# An antibody Fv against mandibular organ-inhibiting hormone

The target was mandibular organ-inhibiting hormone from Libinia emarginata (residues unprefixed): QIFDPSCKGLYDRGLFSDLEHVCKDCYNLYRNPQVTSACRVNCYSNRVFRQCMEDLLLMEDFDKYARAIQTV

The starting Fv (heavy chain H:, light chain L:, each numbered sequentially) was: VH: QVQLVQSGAEVKKPGASVKVSCKASGYTLTSRIIHWVRQAPGQGLEWMGYISLSFGYISYHQNFKDRVTMTRDTSISTAYMELSRLRSDDTAVYYCARYPRPSPYNVNLGIWGQGTTVTVSS VL: DIVMSQSPSSLSASVGDRVTITCKSSQSLYDDYYDKNRLAWYQQKPGKSPKLLIYWADKLESGVPDRFSGSGSGTDFTLTISSLQPEDFATYYCQQNYDPWTFGQGTKLEIK

Here is the predicted structure of the unmutated complex.
């Protein structure tokens, strides 16, 4: 699945891929299917996604991901 | 270096419960996912499930889901595994284990506790 | 559950020998997102906790001697010890990490 159905902004396969990779890597780190589902909620604009970024050591790139979330 | 230190050996009667602790120590800030694996005498390794210390998410193997409870106390970096309604074939060494580092590239059991021997006998 | 079958159940070999242990899974372990196979190998010596040797089927864990190597894909995997040492006496387990995680039944390696 490429994106959360709740996304209503500009469709961009590259931005969705970037956001989806965060959730897939987070799943692989925690190995819990519910993490993957929760990570995508509200078009990636949620606390689980942010926790995933923290756990994957991606917070230095926060502005990149925040802009992607706002676009999709 | 990260170490996982488990509680001591237990001897139990059938029908009782056992609670094994697994404390992360060393310079690691937080153990994020703890797996539990057991090994009956002379037998292979049997995966029981895991608990995510960060989120509290849990996965139990079907064979244990009715009898096992995994919990955590993040303030002391400790995971717990409780097995209830013990029977003689639950006699085993119980291990906790985790990934060597917080990385999606290596999500394998690189760090193991020393094991906790649980003996169930009448 | 994905069933992991190891072969042989046991073997004896001499120091310096090349040893091969195989592991077959009941389903493919290939993960197309990572382009890797979700297969690990562990060594366990009597009275000790298991030690991770190989992950992603062919990646050597840090601190593991390079005489250990892994190969294979899909459902068929091999652990190789290129020149057996006295300290390699142990039981070896393969393991897959799709949920639920499962281990092979083990292969006991005895050094002559």
């Amino acid at each position: 699945q490429i994106f959360d159905p709740s996304c209503k902004g500009l469709y961009d396969r590259g931005l969705f891929s970037d956001l989806e990779h965060v959730c897939k890597d987070c799943y692989n780190l925690y190995r819990n299917p519910q993490v993957t589902s929760a990570c995508r909620v509200n078009c990636y604009s949620n606390r689980v996604f942010r926790q995933c970024m923290e756990d994957l050591l991606l917070m230095e790139d926060f502005d990149k991901y925040a802009r992607a979330i706002q676009t999709v | 270096q990260v170490q996982l230190v488990q509680s001591g050996a237990e001897v139990k009667k059938p029908g009782a419960s056992v609670k094994v602790s697994c404390k992360a120590s060393g310079y690691t800030l937080t153990s994020r996912i703890i797996h539990w694996v057991r090994q009956a005498p002379g037998q292979g390794l049997e995966w029981m499930g895991y608990i995510s210390l960060s989120f509290g998410y849990i996965s139990y193997h079907q064979n244990f889901k009715d009898r096992v409870t995994m919990t955590r106390d993040t303030s002391i970096s400790t995971a717990y595994m409780e097995l209830s309604r013990l029977r003689s074939d639950d006699t085993a060494v119980y291990y906790c284990a985790r990934y060597p580092r917080p990385s999606p590239y290596n999500v394998n059991l690189g760090i193991w506790g020393q094991g906790t021997t649980v003996t169930v006998s009448s | 559950d994905i069933v992991m079958s190891q072969s042989p159940s046991s073997l004896s070999a001499s120091v310096g020998d090349r040893v091969t242990i195989t592991c077959k899974s009941s389903q493919s372990l290939y993960d197309d997102y990572y382009d890797k196979n979700r297969l690990a190998w562990y060594q366990q010596k009597p009275g000790k906790s298991p030690k991770l040797l190989i992950y992603w089927a062919d990646k050597l864990e840090s601190g593991v001697p390079d005489r250990f190597s892994g190969s294979g894909s899909g459902t068929d995997f091999t652990l190789t010890i290129s020149s057996l040492q006295p300290e390699d006496f142990a039981t070896y387990y393969c393991q897959q990490n799709y949920d639920p995680w499962t281990f092979g039944q083990g292969t006991k390696l005895e050094i002559k």

All structures and outcomes described here were predicted by a structural model, and none was verified by measurement.

## The light-chain loops and CDR-H2

The first variant combined L:Y33W, L:N97Y and L:D99Y and was disfavored by the calculation. L:Y33 had rested against H21 and K24, the L:N97 backbone had hydrogen-bonded to R31, and L:D99 had grazed that arginine. No reliable pose emerged, leaving the cause unclear, and the starting design remained the template.

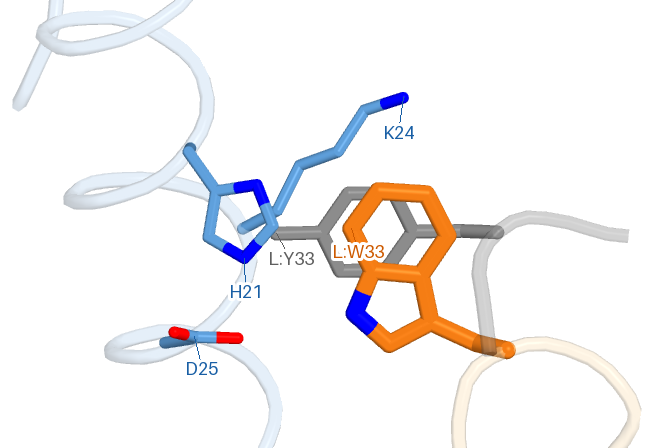
L:Y33W is shown with H21, K24 and D25, the old side chain in gray, the new in orange and target residues in blue. Here and below, any dashes link polar atoms that lie close in one sampled model; only those that persist from model to model count as bonds in the text.

H:Y57F was predicted to boost binding and gave a new template. The tyrosine had lain against N32 and V35, whereas phenylalanine met Y30, V35 and V48, a more hydrophobic setting that probably suited a ring without a hydroxyl. H:R32 lost its salt bridge to D55, but H:S52 gained a hydrogen bond to Y30, and R31 acquired a salt bridge with L:D31 and a hydrogen bond with the L:Y98 backbone.

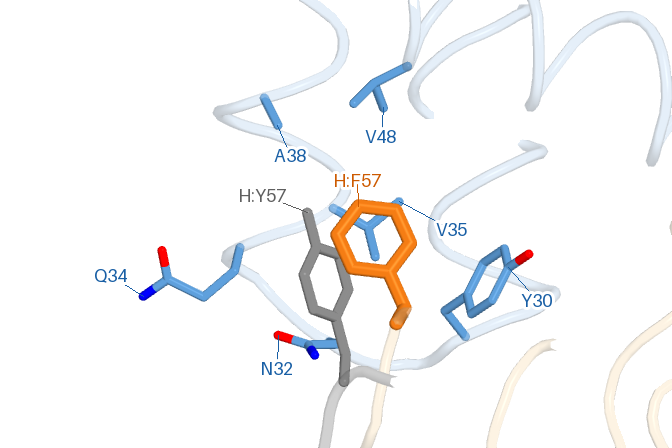
H:Y57F is shown among Y30, N32, V35 and V48.

## CDR-H3 and the surface around N28 and R31

The calculation strongly disfavored H:N108G. The asparagine had made no lasting target contact, and the variant could not be placed with confidence, so contacts did not explain the result.

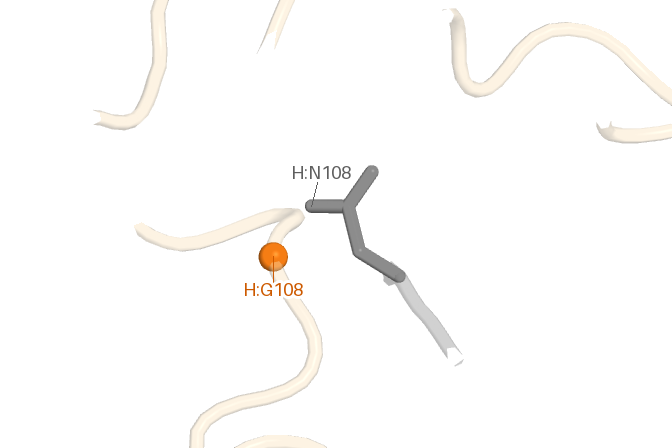
H:N108G is shown with no target residue close enough to draw.

Together, H:Y105F, L:R38Y and L:W101T left predicted binding about unchanged, and the template stood. L:Y38 kept the hydrogen bond to N28 and packed against N28 and R31, while H:F105 stayed peripheral. Threonine gave up the tryptophan's contact with R31, and packing elsewhere on H21, Q51 and L57 lapsed, perhaps offsetting any gain.

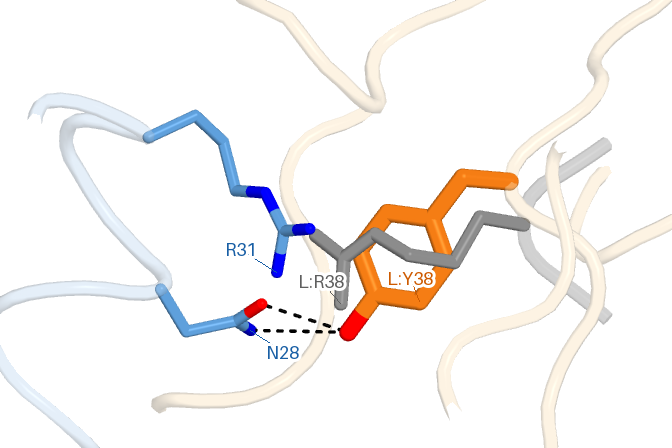
L:R38Y appears beside N28 and R31.

L:R38Q was slightly favored by the calculation and entered the template. The arginine had hydrogen-bonded to N28 but held a positive charge near R31. Glutamine kept the bond without the charge, plausibly easing a mild repulsion, and L:W101 gained contact with Y30.

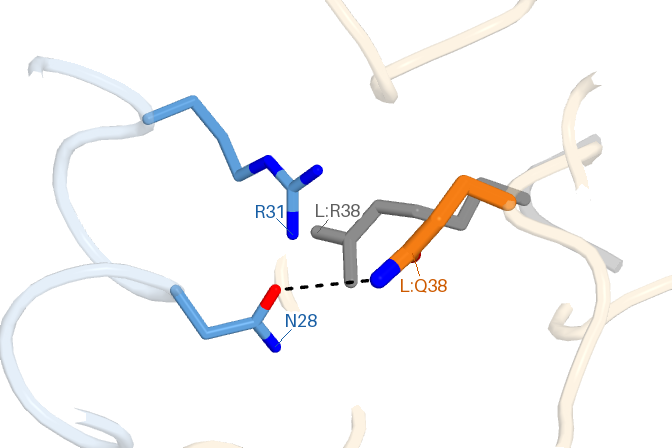
L:R38Q appears beside N28 and R31.

## The acidic patch at E54 and D55

H:S54K made no appreciable difference to predicted binding and was set aside. The serine's hydrogen bond to D55 gave way to a salt bridge with E54, apparently an even trade. H:S31 picked up D55, while H:F57 lost V35 and L:W101 lost Y30.

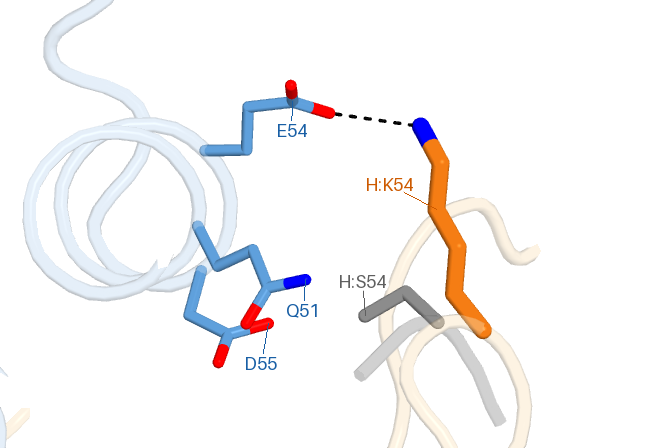
H:S54K is shown with Q51, E54 and D55.

A variant joining H:S54K with H:N108G and L:P100L was predicted to boost binding slightly, and all three passed into the template. Lysine again paired with E54, H:G108 made no steady contact, and L:L100 only brushed R31, as the proline had. H:V107 lost its packing on N28. These contacts explained neither the gain nor why glycine was now tolerated.

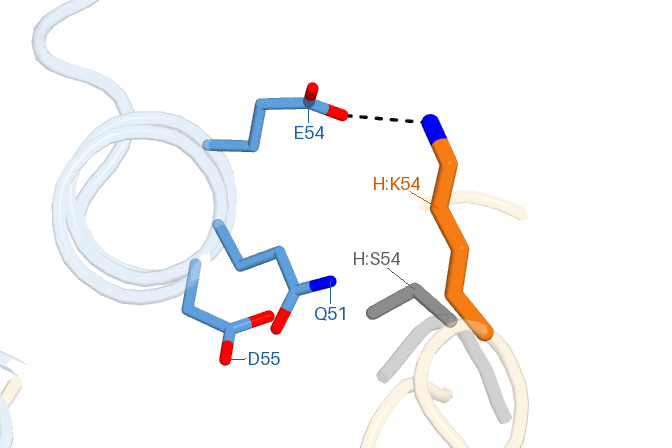
H:S54K is shown in this variant near Q51, E54 and D55.

## Aromatic residues around L29 and Y30

H:Y99F was predicted to diminish binding greatly. The tyrosine had packed against L29 and hydrogen-bonded to its backbone, whereas phenylalanine scarcely reached it. The bonds from H:S52 to Y30 and from the H:P104 backbone to N28 also disappeared, suggesting that one hydroxyl helped align neighboring contacts.

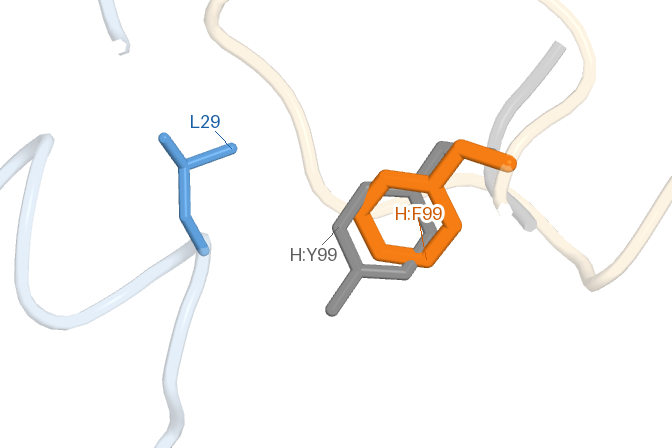
H:Y99F is shown next to L29.

The reversion H:F57Y was neither favored nor disfavored by the calculation, so phenylalanine stayed. Tyrosine kept the Y30 contact, added V35 and hydrogen-bonded to Q51. Finding a polar partner for the hydroxyl may have erased phenylalanine's earlier advantage.

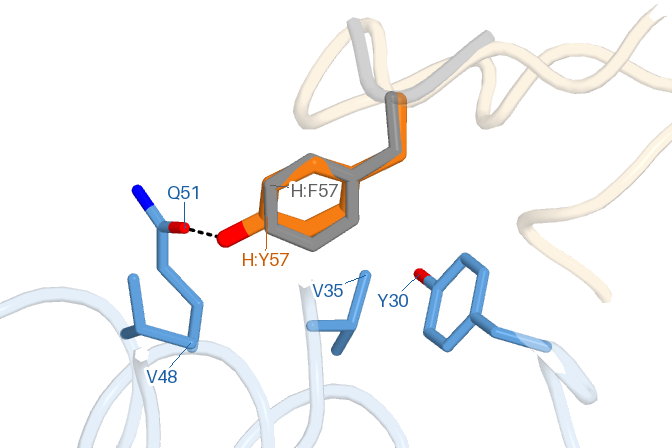
H:F57Y appears among Y30, V35, V48 and Q51.

The combination of H:Y99F, H:Y105I and L:Q38Y was disfavored by the calculation. L:Y38 preserved the hydrogen bond to N28, and H:I105 remained marginal. H:F99 still packed against L29 but could not bond to its backbone, and H:P104 again lost D25 and N28. Given the single mutation's result, the missing hydroxyl was a likely contributor.

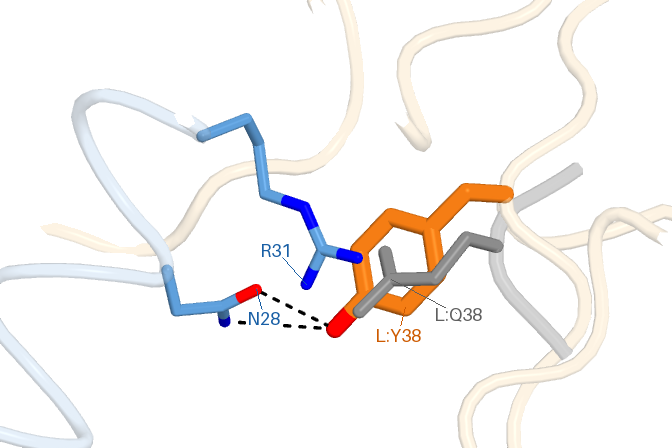
L:Q38Y is shown with N28 and R31.

## The heavy-chain loops from D25 to D55

With H:R32Y, H:S103F and H:P104V, binding was predicted to diminish sharply. H:R32 and H:S103 had only skimmed the target, but H:P104 had fitted against D25 and L56, its backbone hydrogen-bonded to N28. Replacing the rigid proline may have altered the loop, although no dependable pose was available to separate the three effects.

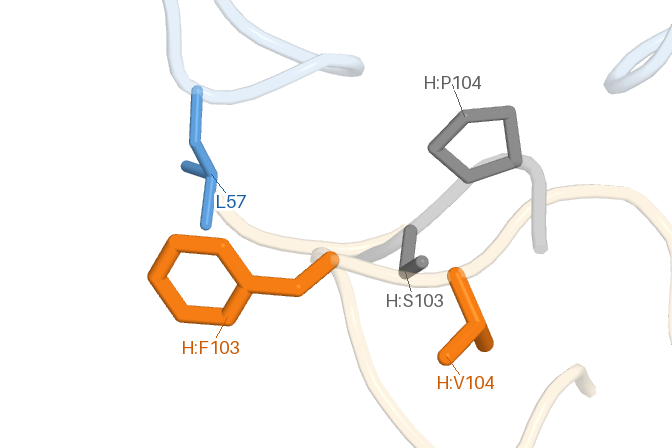
H:P104V and H:S103F are shown near L57, with the old binder laid onto the new pose.

H:Y105K left predicted binding essentially level and was not retained. Tyrosine had grazed D25, and lysine merely grazed D25 and N28. Placing a positive charge near the aspartate did not produce a salt bridge here.

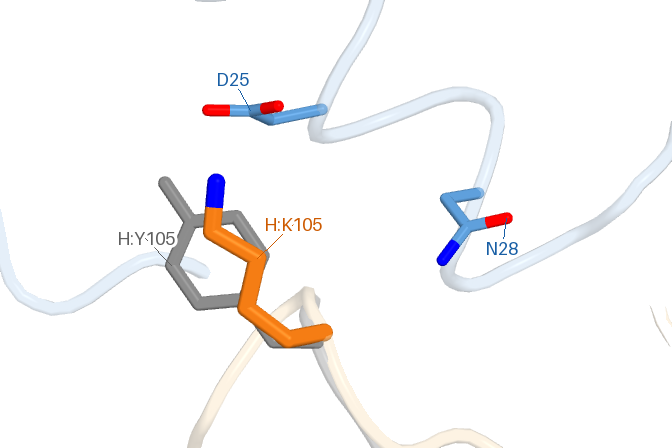
H:Y105K appears near D25 and N28.

The variant carrying H:R32N, H:F55H and L:Y33K was strongly disfavored by the calculation. H:F55 had covered Q51, E54 and D55, while histidine packed only on Q51 and hydrogen-bonded to its backbone and to D55. Neither H:N32 nor L:K33 held a steady contact, so the aromatic packing on H21 and K24 was gone, and H:P104 also disengaged. The new polar bonds apparently could not make up for these losses.

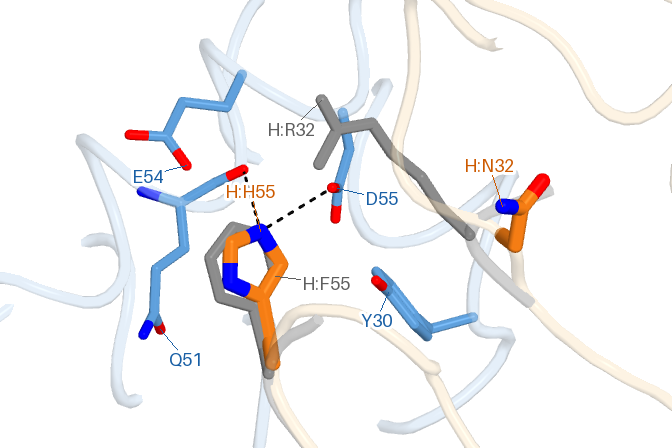
H:F55H and H:R32N are shown with Y30, Q51, E54 and D55.

Combining H:K54S, H:Y105K and L:Q38R had little effect on predicted binding, and the template was kept. Serine exchanged the E54 salt bridge for a hydrogen bond to Q51, and H:K105 now paired with D25. L:R38 added a bond to the N28 backbone but restored the like charge beside R31. With some packing on Q51, L57 and D25 lost elsewhere, gains and costs seemed to cancel.

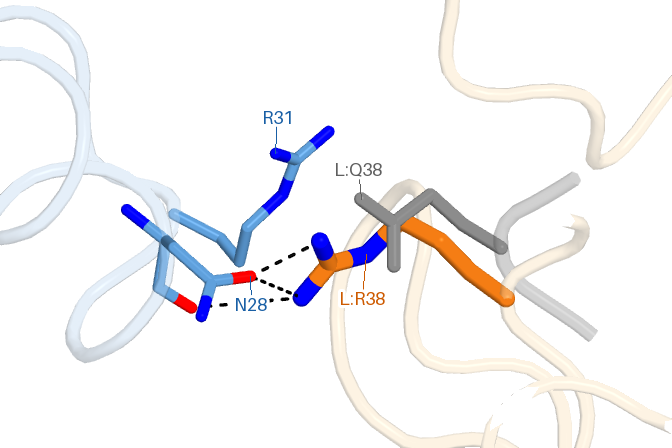
L:Q38R appears beside N28 and R31.

## CDR-H1 against L29 and Y30

H:I33W was predicted to diminish binding by a wide margin. Tryptophan touched L29 and Y30, as isoleucine had, but the pose shifted, separating H:S52 from Y30 and H:K54 from E54. The indole was probably too bulky for this site, and new H:S31 contacts with Y30 and Q51 did not compensate.

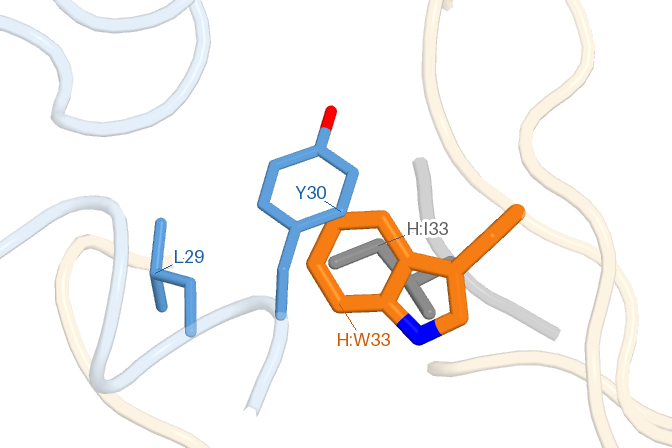
H:I33W is shown against L29 and Y30.

H:I33A, H:K54P and H:Y105R together were heavily disfavored by the calculation. Alanine reached Y30 but no longer L29, proline traded the E54 salt bridge for packing on Q51, and H:R105 hardly met the target. Hydrogen bonds from H:S52 and H:Y99 vanished, as did the H:F57 contact with Y30. The hold on L29 and Y30 seemed to loosen, though no single mutation could be blamed.

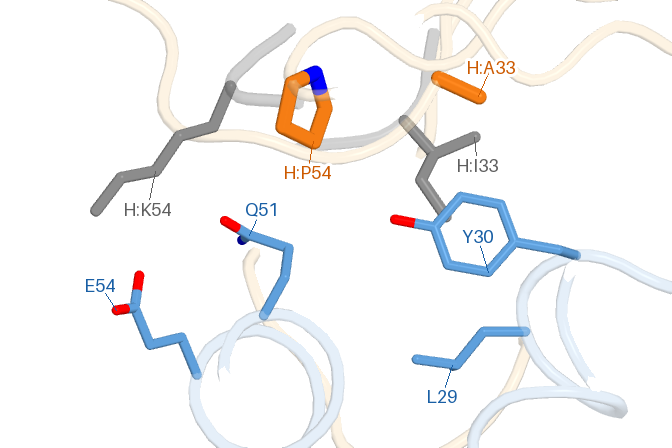
H:I33A and H:K54P appear with L29, Y30, Q51 and E54.

## CDR-H3 and CDR-L1 around D25

The calculation disfavored H:S103W. Where serine had just brushed L29, tryptophan hydrogen-bonded to D25 and packed against D25, N28 and L56. H:P104 lost those same three partners, so the large ring seemed to displace a better-fitting neighbor.

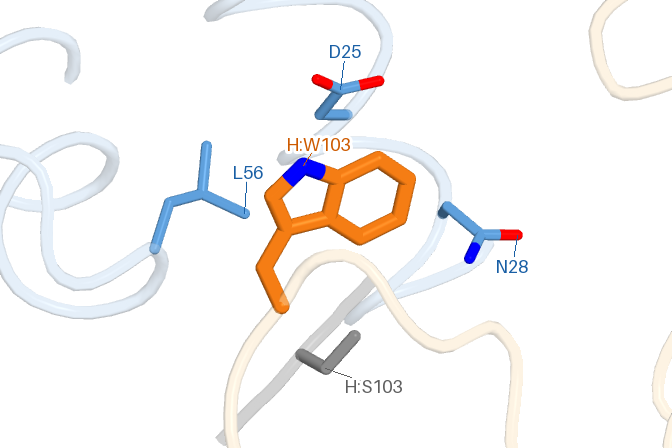
H:S103W is shown with D25, N28 and L56.

A variant with H:Y105K, L:D31K and L:Y33L was predicted to diminish binding severely, and it yielded no trustworthy pose. L:D31 had formed a salt bridge with R31, which lysine would be expected to repel, and L:Y33 had covered H21 and K24. Since H:Y105K alone had been neutral, one or both light-chain mutations were the likelier cause.

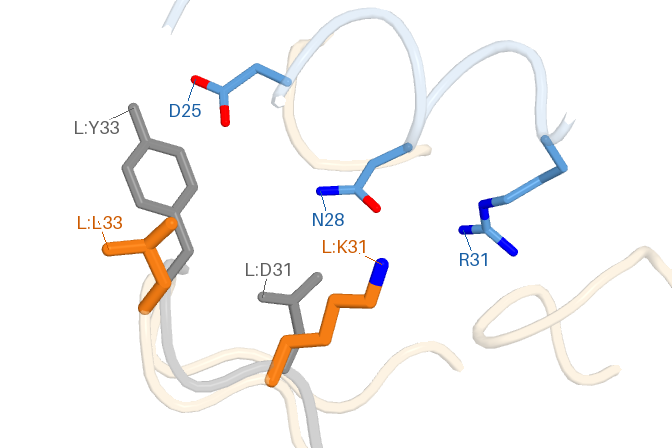
L:D31K and L:Y33L are shown near D25, N28 and R31, with the old binder laid onto the new pose.

H:P104R was disfavored by the calculation. Arginine formed a salt bridge with D25 and reached L58, but gave up the proline's packing on L56 and backbone hydrogen bond to N28. Shape and backbone geometry appeared to matter more here than charge pairing.

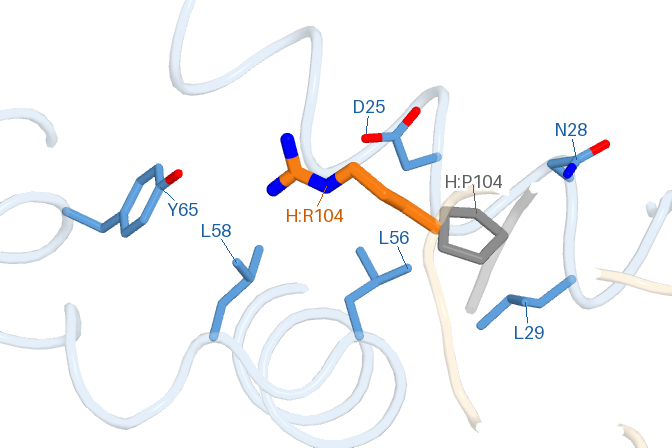
H:P104R appears among D25, N28, L56 and L58.

## The interface as a whole

The best design carried H:S54K, H:Y57F, H:N108G, L:R38Q and L:P100L. The calculation strongly favored it over the start, and its interface was predicted with moderate confidence.

Its sequence was: VH: QVQLVQSGAEVKKPGASVKVSCKASGYTLTSRIIHWVRQAPGQGLEWMGYISLKFGFISYHQNFKDRVTMTRDTSISTAYMELSRLRSDDTAVYYCARYPRPSPYNVGLGIWGQGTTVTVSS VL: DIVMSQSPSSLSASVGDRVTITCKSSQSLYDDYYDKNQLAWYQQKPGKSPKLLIYWADKLESGVPDRFSGSGSGTDFTLTISSLQPEDFATYYCQQNYDLWTFGQGTKLEIK

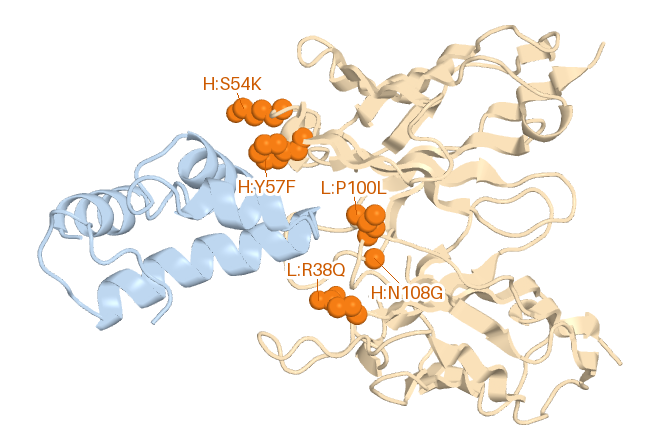
The final complex is shown with the target pale blue, the binder pale orange and side chains that differ from the start as orange spheres.

The predictions favored a binder centered on N28 through R31. Around L29 and Y30, this meant a medium-sized aliphatic side chain at H:I33, hydrogen-bonding hydroxyls at H:Y99, H:Y50 and H:S52, and an aromatic ring at H:F57, where phenylalanine matched or bettered tyrosine. R31 was met by acidic L:D31, the L:W101 ring and the backbones of L:N97 and L:Y98, with neutral L:Q38 slightly preferred to arginine as a partner for N28. Proline suited H:P104, against D25, N28 and L56. Aromatic L:Y33 and H:F55 covered the flanks, though neither was tested alone, while H:K54 and H:Y105 tolerated some substitution.

The predictions argued against extra bulk at H:I33 or H:S103, removal of the H:Y99 hydroxyl, replacement of H:P104 and, less directly, positive charge near R31. New salt bridges and hydrogen bonds brought no predicted benefit when they came at the cost of the backbone hydrogen bonds at this center.